Target, thioredoxin from Ignisphaera aggregans: MHGRCNVVIGNKYEDFESNSEVSKILDRIVSEYSRGSNLGRNACCNIPLNGVIFAKSYREFIDALESCKVVFVLITTTHCPYCKLFKPIFYRTAEQYSSKAAFIEVNADFVPEAALMFNVYSTPTTVVLIDGKVADGLIGYIPANYFKEYIDNLLDDIKCIQS

Starting nanobody: QVQLQESGGGLVQPGGSLRLSCAASGRTISDDDMSWFRQAPGKEREFVAVAYADGGDTFYADSVQGRFTVSRDDAKNTVYLQMNSLKPEDTAVYYCAIILFASREDGQDYWGQGTQVTVSS

Co-folded model of the target and the binder:
Amino acid sequence: MHGRCNVVIGNKYEDFESNSEVSKILDRIVSEYSRGSNLGRNACCNIPLNGVIFAKSYREFIDALESCKVVFVLITTTHCPYCKLFKPIFYRTAEQYSSKAAFIEVNADFVPEAALMFNVYSTPTTVVLIDGKVADGLIGYIPANYFKEYIDNLLDDIKCIQS
Amino acid sequence: QVQLQESGGGLVQPGGSLRLSCAASGRTISDDDMSWFRQAPGKEREFVAVAYADGGDTFYADSVQGRFTVSRDDAKNTVYLQMNSLKPEDTAVYYCAIILFASREDGQDYWGQGTQVTVSS
Repeated sequence: MHGRCNVVIGNKYEDFESNSEVSKILDRIVSEYSRGSNLGRNACCNIPLNGVIFAKSYREFIDALESCKVVFVLITTTHCPYCKLFKPIFYRTAEQYSSKAAFIEVNADFVPEAALMFNVYSTPTTVVLIDGKVADGLIGYIPANYFKEYIDNLLDDIKCIQS
Repeated sequence: QVQLQESGGGLVQPGGSLRLSCAASGRTISDDDMSWFRQAPGKEREFVAVAYADGGDTFYADSVQGRFTVSRDDAKNTVYLQMNSLKPEDTAVYYCAIILFASREDGQDYWGQGTQVTVSS
């Protein structure tokens, strides 16, 4: 056991047109944040957020990606003990940073498109997006102090304004 | 060489109590989140409880919430699992673990060899 679980994508998802559809979705997200930045606005989030956004469908997941300039996507699977170990850390961290970044949880057993979109093959994985672009992928369990330090350094570099 | 050594398992009747200990050597655990997992025959290993390094916070699987208590004594480099109101479904090998965040490369988790807990009449 190596601190993470494998993601298995069934063959009925092999027809997903990942490059074209993913590119269009991410391009739309980047375009929306660029328009905000071009207006001189530097807010971290477009709307106030409270805690984790639990995306239970593909549509909910895509909508949630537009919530903030900085987005953390926790990709899980149902029967992964490391996901259960990490979730409380993710939830507590989301509360601490709720006005500065979006925290999304999505279960790849129910929304496999999330794992496919970011080429995620193990859970838990935290995908980091900045202005709609993938900036990082944090694989496996992340201790609370390390995660907090990572986020503080990231947000300091971005210099966005809490509204 | 990091080693985790569990002890305190055994045979107990339903409703009984056991206290497991996990002594660490080769590493000071004061900055580590200390976890307990268990594995019953024919089942996947499952999370039981964690004692986080910072703040004294703990977290429990739903199946043990209210019955089990994890604690740590950093001066003794030891973590404990107090198991009360034991049920037959708690029968398993219990493992102490340190799950380390490797960088973006694979890292090394530390596991004990486990201690058997059997709850039977």

The site on the target comprised helical residues between Pro81 and Arg92, the stretch from Asp136 to Tyr150 that ran from strand through loop into helix, and the first three residues of the chain. The nanobody met it with all three CDR loops and with framework aromatics. Numbering is sequential along each chain, not by an antibody scheme. All structures and binding outcomes here are computed predictions, and none comes from an assay.

The first variant was Ile99Met/Phe101Leu, in CDR3. Ile99 had rested on the target's Tyr82, Leu85 and Tyr141, and Phe101 on its Ile142, Pro143 and Tyr146. By the score, the variant was inferior to the starting design. It could not be placed reliably on the target. This hydrophobic surface may favor a branched side chain and a ring, though the two changes were not separated.

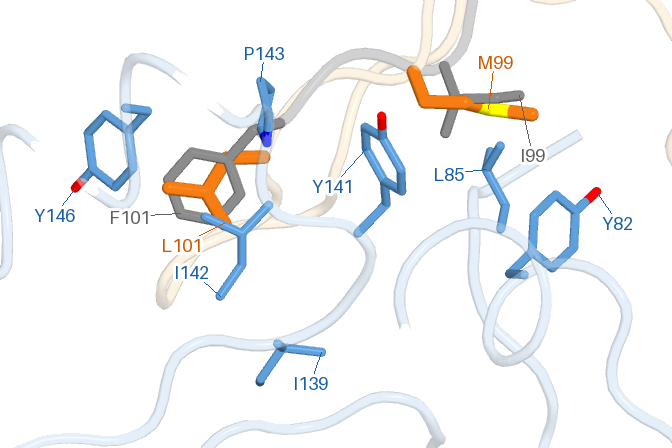
Ile99Met/Phe101Leu near the target's Tyr82, Tyr141 and Tyr146, with old side chains gray, new ones orange and target residues blue. Each close-up shows one of several predicted models, with close polar atoms joined by dashes; the description keeps to bonds found in a majority of the models.

Tyr52Phe removed the hydroxyl from a CDR2 ring that lay against the target's Ile89. It proved superior by the score and became the running best. Phe52 kept that contact, while the binder's Ser103 gained a hydrogen bond to the target's Ile139 backbone. A less polar ring plausibly suited the aliphatic neighbor.

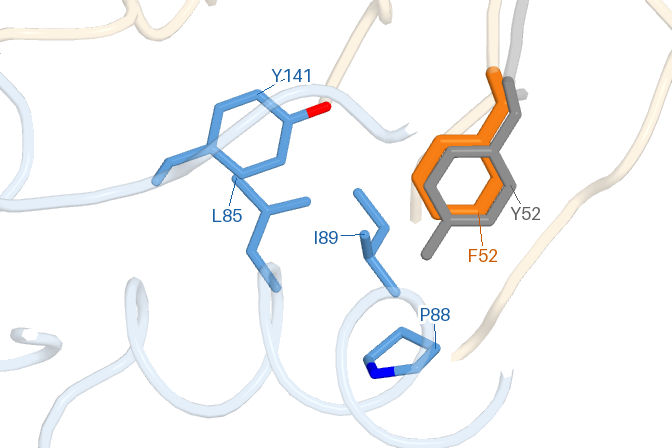
Tyr52Phe beside the target's Leu85, Pro88 and Ile89.

Leu100Val shortened a CDR3 side chain that touched the target's His2. The score rated it inferior. Val100 made no lasting contact, and two other interactions disappeared: the binder's Phe47 with the target's Lys84, and the binder's Gly107 backbone with His2. Valine's branching near the backbone may have shifted the loop.

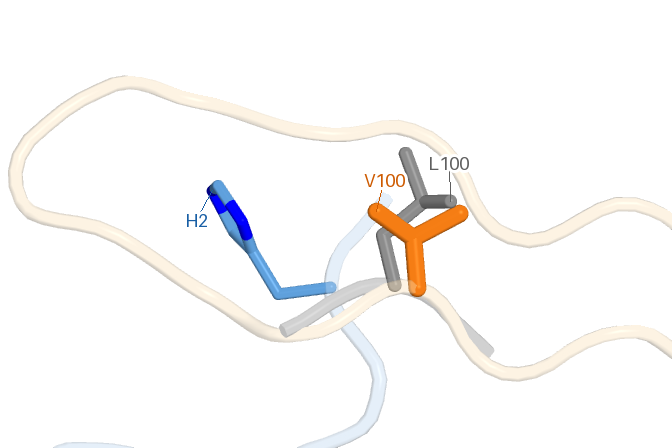
Leu100Val near the target's His2.

Asp109Asn neutralized a CDR3 residue that leaned on the target's His2 and hydrogen-bonded to its Gly3 backbone. This variant was far inferior by the score, and its binding position was uncertain. The two side chains are similar in size, so the carboxylate, a stronger hydrogen-bond acceptor, was probably what mattered.

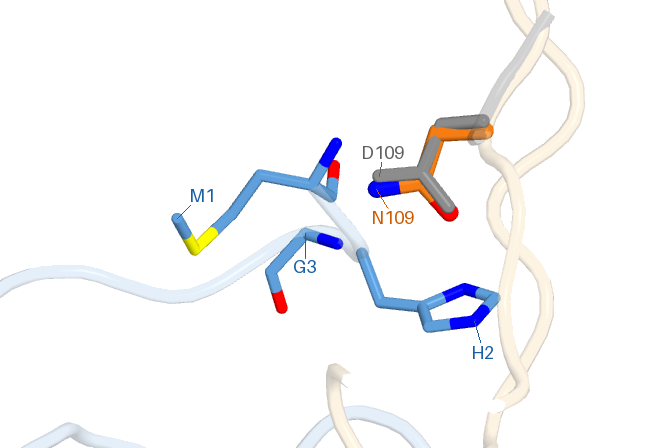
Asp109Asn, overlaid on the earlier design's pose, near the target's Met1, His2 and Gly3.

Phe59Glu replaced a CDR2 ring resting on the target's Pro88. The result was inferior by the score. Glu59 still touched Pro88 and added a salt bridge to the target's Arg92, but that ion pair apparently did not repay the loss of aromatic packing on proline.

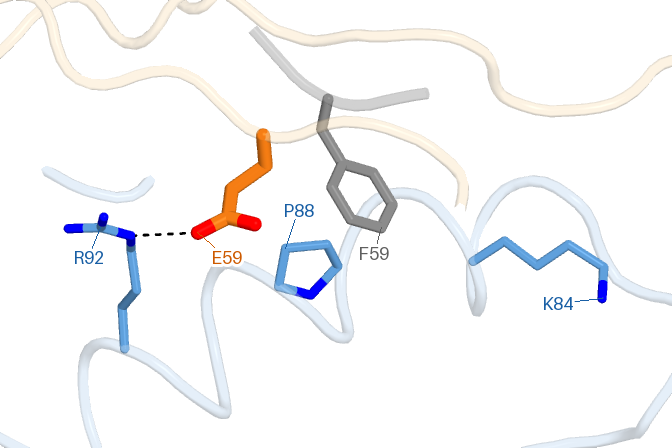
Phe59Glu with the target's Lys84, Pro88 and Arg92.

Asp57Ser/Ser103Arg altered CDR2 and CDR3 together. Asp57 had formed a salt bridge with the target's Arg92, and Ser103 a hydrogen bond with its Ile139 backbone. The pair scored as inferior to the running best. Ser57 only grazed Arg92, while Arg103 paired with the target's Asp136. One salt bridge had been traded for another, and the lost one may have been worth more.

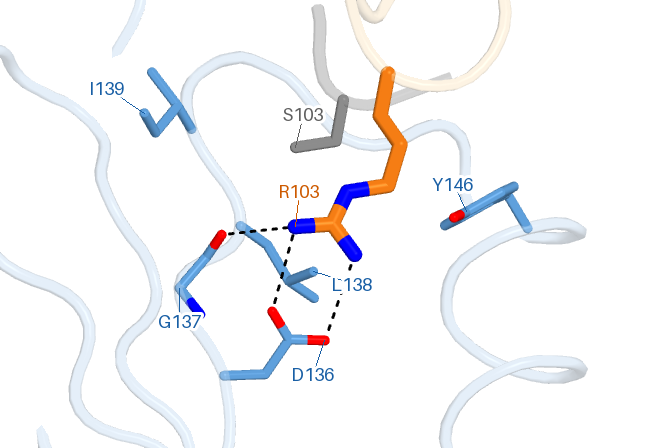
Ser103Arg near the target's Asp136, Gly137 and Ile139.

Phe52Tyr/Ser103Arg restored the original tyrosine where Phe52 had touched the target's Ile89, and again replaced the serine bonded to its Ile139 backbone. Superior by the score, this became the running best. Tyr52 contacted the target's Pro88 and Ile89 and hydrogen-bonded to its Leu85 backbone. Arg103 bridged to the target's Asp136, bonded to the Gly137 backbone and lay on Leu138. The design now differed from the start only by Arg103, which pointed to the arginine as the source of the gain.

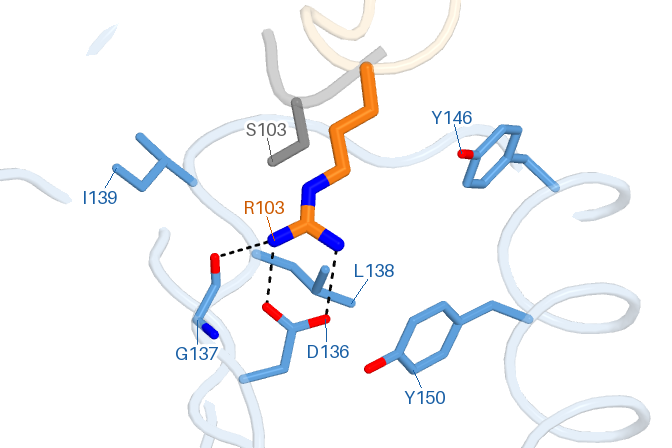
Ser103Arg among the target's Asp136, Gly137, Leu138 and Tyr146.

Ser35Gln/Asp57Glu lengthened two side chains. Ser35, in CDR1, had only brushed the target's Leu85, and Asp57 had paired with its Arg92. The score put the variant far below the running best, a sharply inferior result with no dependable binding arrangement. Crowding near Leu85 or a misaligned salt bridge could each have been responsible.

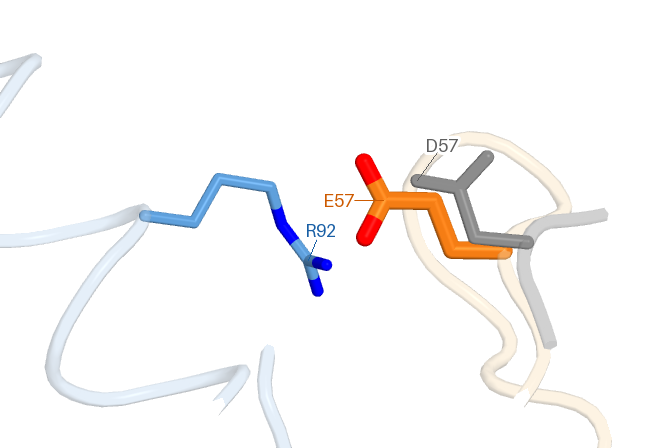
Asp57Glu beside the target's Arg92.

In Tyr52Met/Leu100Tyr, the outgoing Tyr52 had engaged the target's Leu85, Pro88 and Ile89, and Leu100 had held its His2 through packing and a backbone hydrogen bond. The variant came out inferior by the score. Met52 retained only Ile89, and Tyr100 just reached the target's Tyr141. The binder's Ala102 also lost His2, and its Arg103 lost the target's Gly137, suggesting that CDR3 had been displaced.

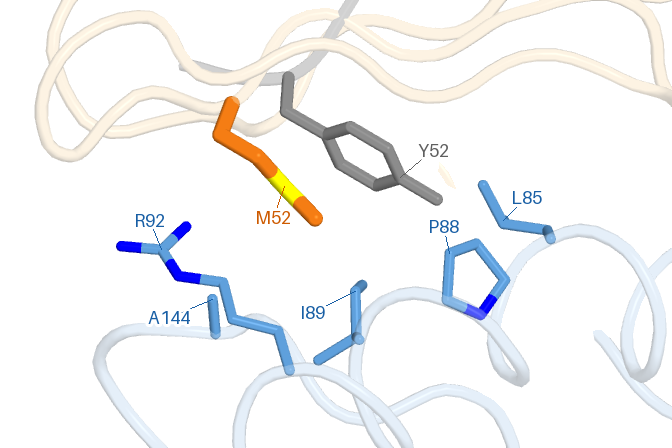
Tyr52Met near the target's Leu85, Pro88 and Ile89.

Arg103Phe exchanged the residue that engaged the target's Asp136, Gly137 and Leu138 for an aromatic one. By the score it was far inferior, and no trustworthy complex emerged. A phenyl ring offers neither a charge for the aspartate nor a donor for the backbone, which likely explained the drop.

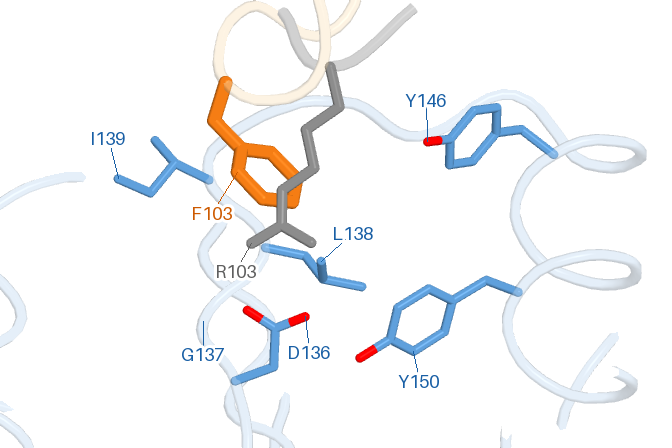
Arg103Phe, overlaid on the earlier design's pose, near the target's Asp136, Gly137 and Leu138.

Asp33Trp enlarged a CDR1 residue that both touched and hydrogen-bonded to the target's Tyr141. This too was far inferior by the score, with the nanobody's placement left in doubt. The indole probably lacked room, and it could not accept a hydrogen bond as the carboxylate had.

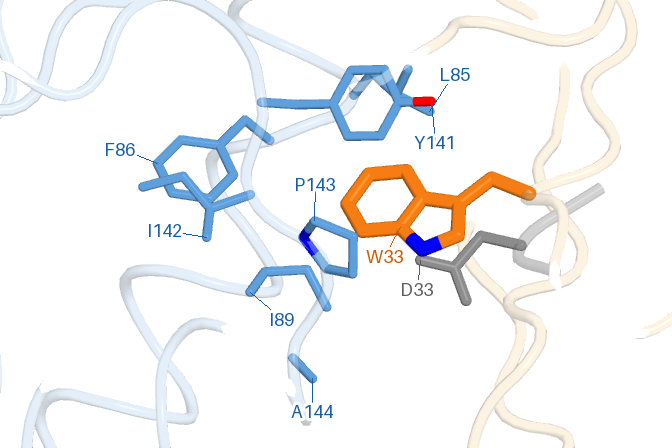
Asp33Trp among the target's Ile89, Tyr141 and Ala144.

Gly55Asp/Leu100Gly changed a CDR2 glycine with no regular target contact and the leucine that held the target's His2. The score ranked it superior, making it the running best. Asp55 formed a salt bridge with the target's Arg92, while the binder's Asp57 lost its own. Gly100 barely reached His2 or the target's Tyr141. A better-placed charge or a more flexible CDR3 might have helped, but neither change was tested alone.

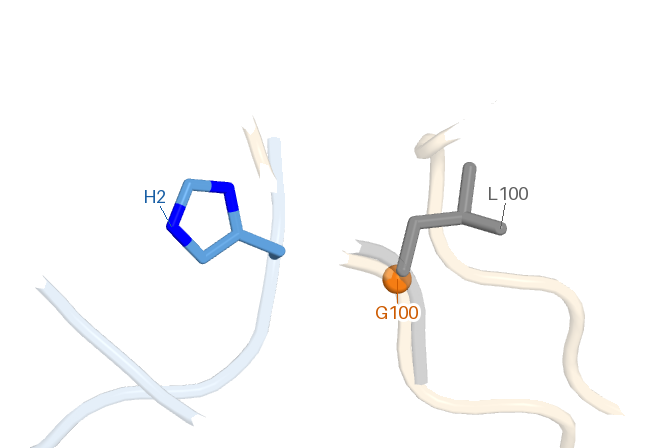
Leu100Gly near the target's His2.

Tyr52Leu replaced the ring that touched the target's Pro88 and Ile89 and bonded to its Leu85 backbone. The variant was superior by the score and was carried forward. Leu52 sat against the target's Ile89 and Ala144. The binder's Asp33 gained a hydrogen bond to the Ala144 backbone and its Asp57 recovered Arg92, although Arg103 lost the target's Leu138. A compact hydrophobic residue seemed to let nearby polar groups settle into place.

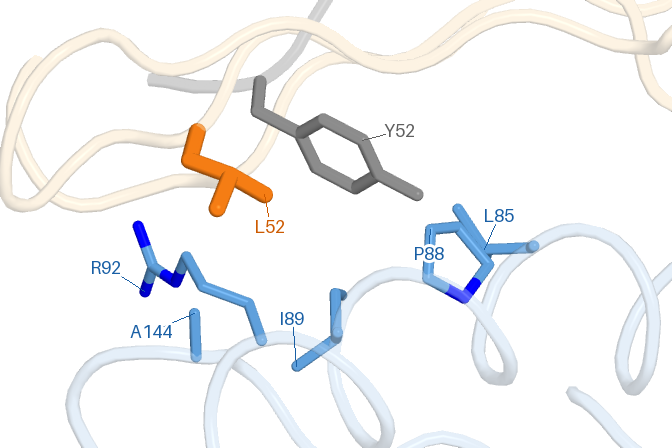
Tyr52Leu with the target's Ile89, Arg92 and Ala144.

Gly100Gln/Glu105Arg altered two CDR3 positions. Gly100 had been marginally close to the target's His2, Gly3 and Tyr141, and Glu105 had no persistent partner. The outcome was inferior by the score. Neither new side chain made a firm contact. The binder's Phe101 gained the target's Leu138, but Leu52 lost the target's Ala144 and Arg103 its Tyr146, perhaps reflecting a small shift in docking.

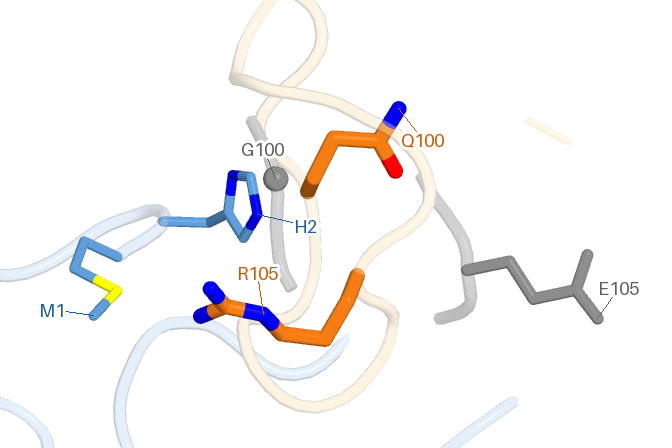
Gly100Gln/Glu105Arg, with the target's Met1 and His2.

Asp33Leu/Leu52Asp swapped two residue types. Asp33 had hydrogen-bonded to the target's Tyr141 and Ala144 backbone, and Leu52 had packed against its Ile89 and Ala144. The swap was far inferior by the score and yielded no credible binding geometry. It presumably cost those hydrogen bonds while putting a charge against nonpolar residues.

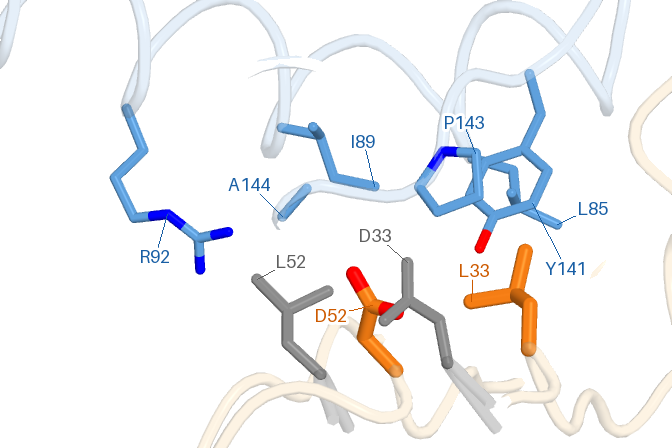
Asp33Leu/Leu52Asp near the target's Ile89, Tyr141 and Ala144.

Arg103Lys/Arg104Leu replaced adjacent CDR3 arginines. Arg103 had engaged the target's Asp136, Gly137 and Tyr146, while Arg104 had skimmed its Pro143. The variant was about level by the score, so the running best stood. Lys103 kept the Asp136 salt bridge and touched the target's Leu138 and Tyr146, and Leu104 also lay on Tyr146. The added packing may have offset the lost Gly137 hydrogen bond.

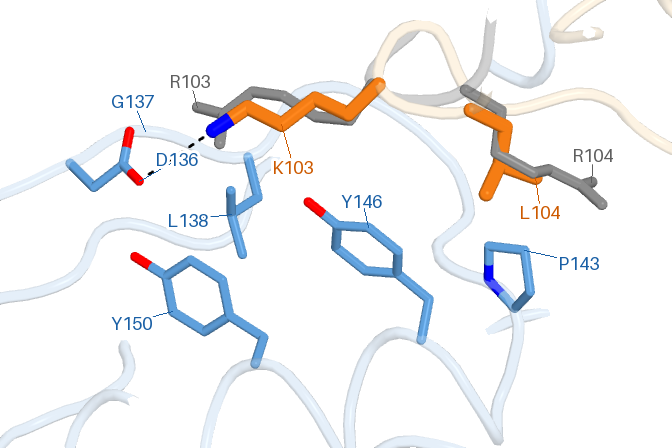
Arg103Lys/Arg104Leu near the target's Asp136, Leu138 and Tyr146.

The best design overall carried Tyr52Leu/Gly55Asp/Leu100Gly/Ser103Arg. It was far superior to the start by the score, and its interface was predicted with confidence.

Final nanobody: QVQLQESGGGLVQPGGSLRLSCAASGRTISDDDMSWFRQAPGKEREFVAVALADDGDTFYADSVQGRFTVSRDDAKNTVYLQMNSLKPEDTAVYYCAIIGFARREDGQDYWGQGTQVTVSS

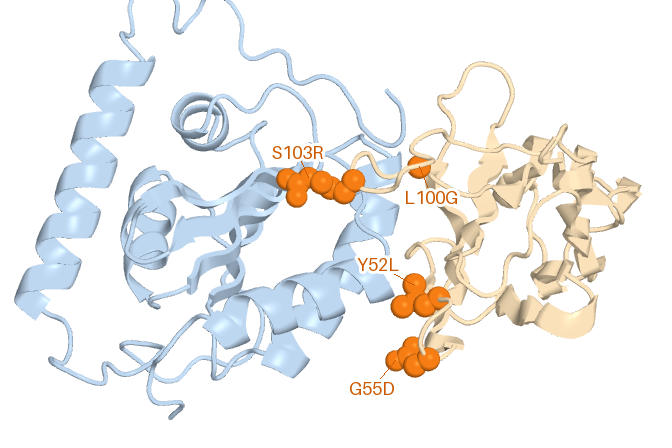
The final complex, with the target pale blue, the binder pale orange and side chains that differ from the start as orange spheres.

The predictions favored a hydrophobic center with well-placed charges around it. The binder's Phe37, Phe47, Val50, Ile99 and Trp111 covered the target's patch around Pro81, Tyr82 and Leu85, and its Phe101 covered Ile142, Pro143 and Tyr146. Leucine suited binder position 52, against the target's Ile89 and Ala144, and an aromatic ring suited position 59, over Pro88.

Among polar contacts, the predictions favored binder aspartates at 54, 55 and 57 facing the target's Arg92, at 33 facing Tyr141 and Ala144, and at 109 facing the Gly3 backbone. Binder position 103 called for a long, positive side chain to reach the target's Asp136. Glycine was accepted at 100, although its own contribution was not isolated. The changes to avoid were bulky or nonpolar residues at 33, loss of charge at 103 or 109, valine at 100, and giving up the ring at 59 for an extra salt bridge.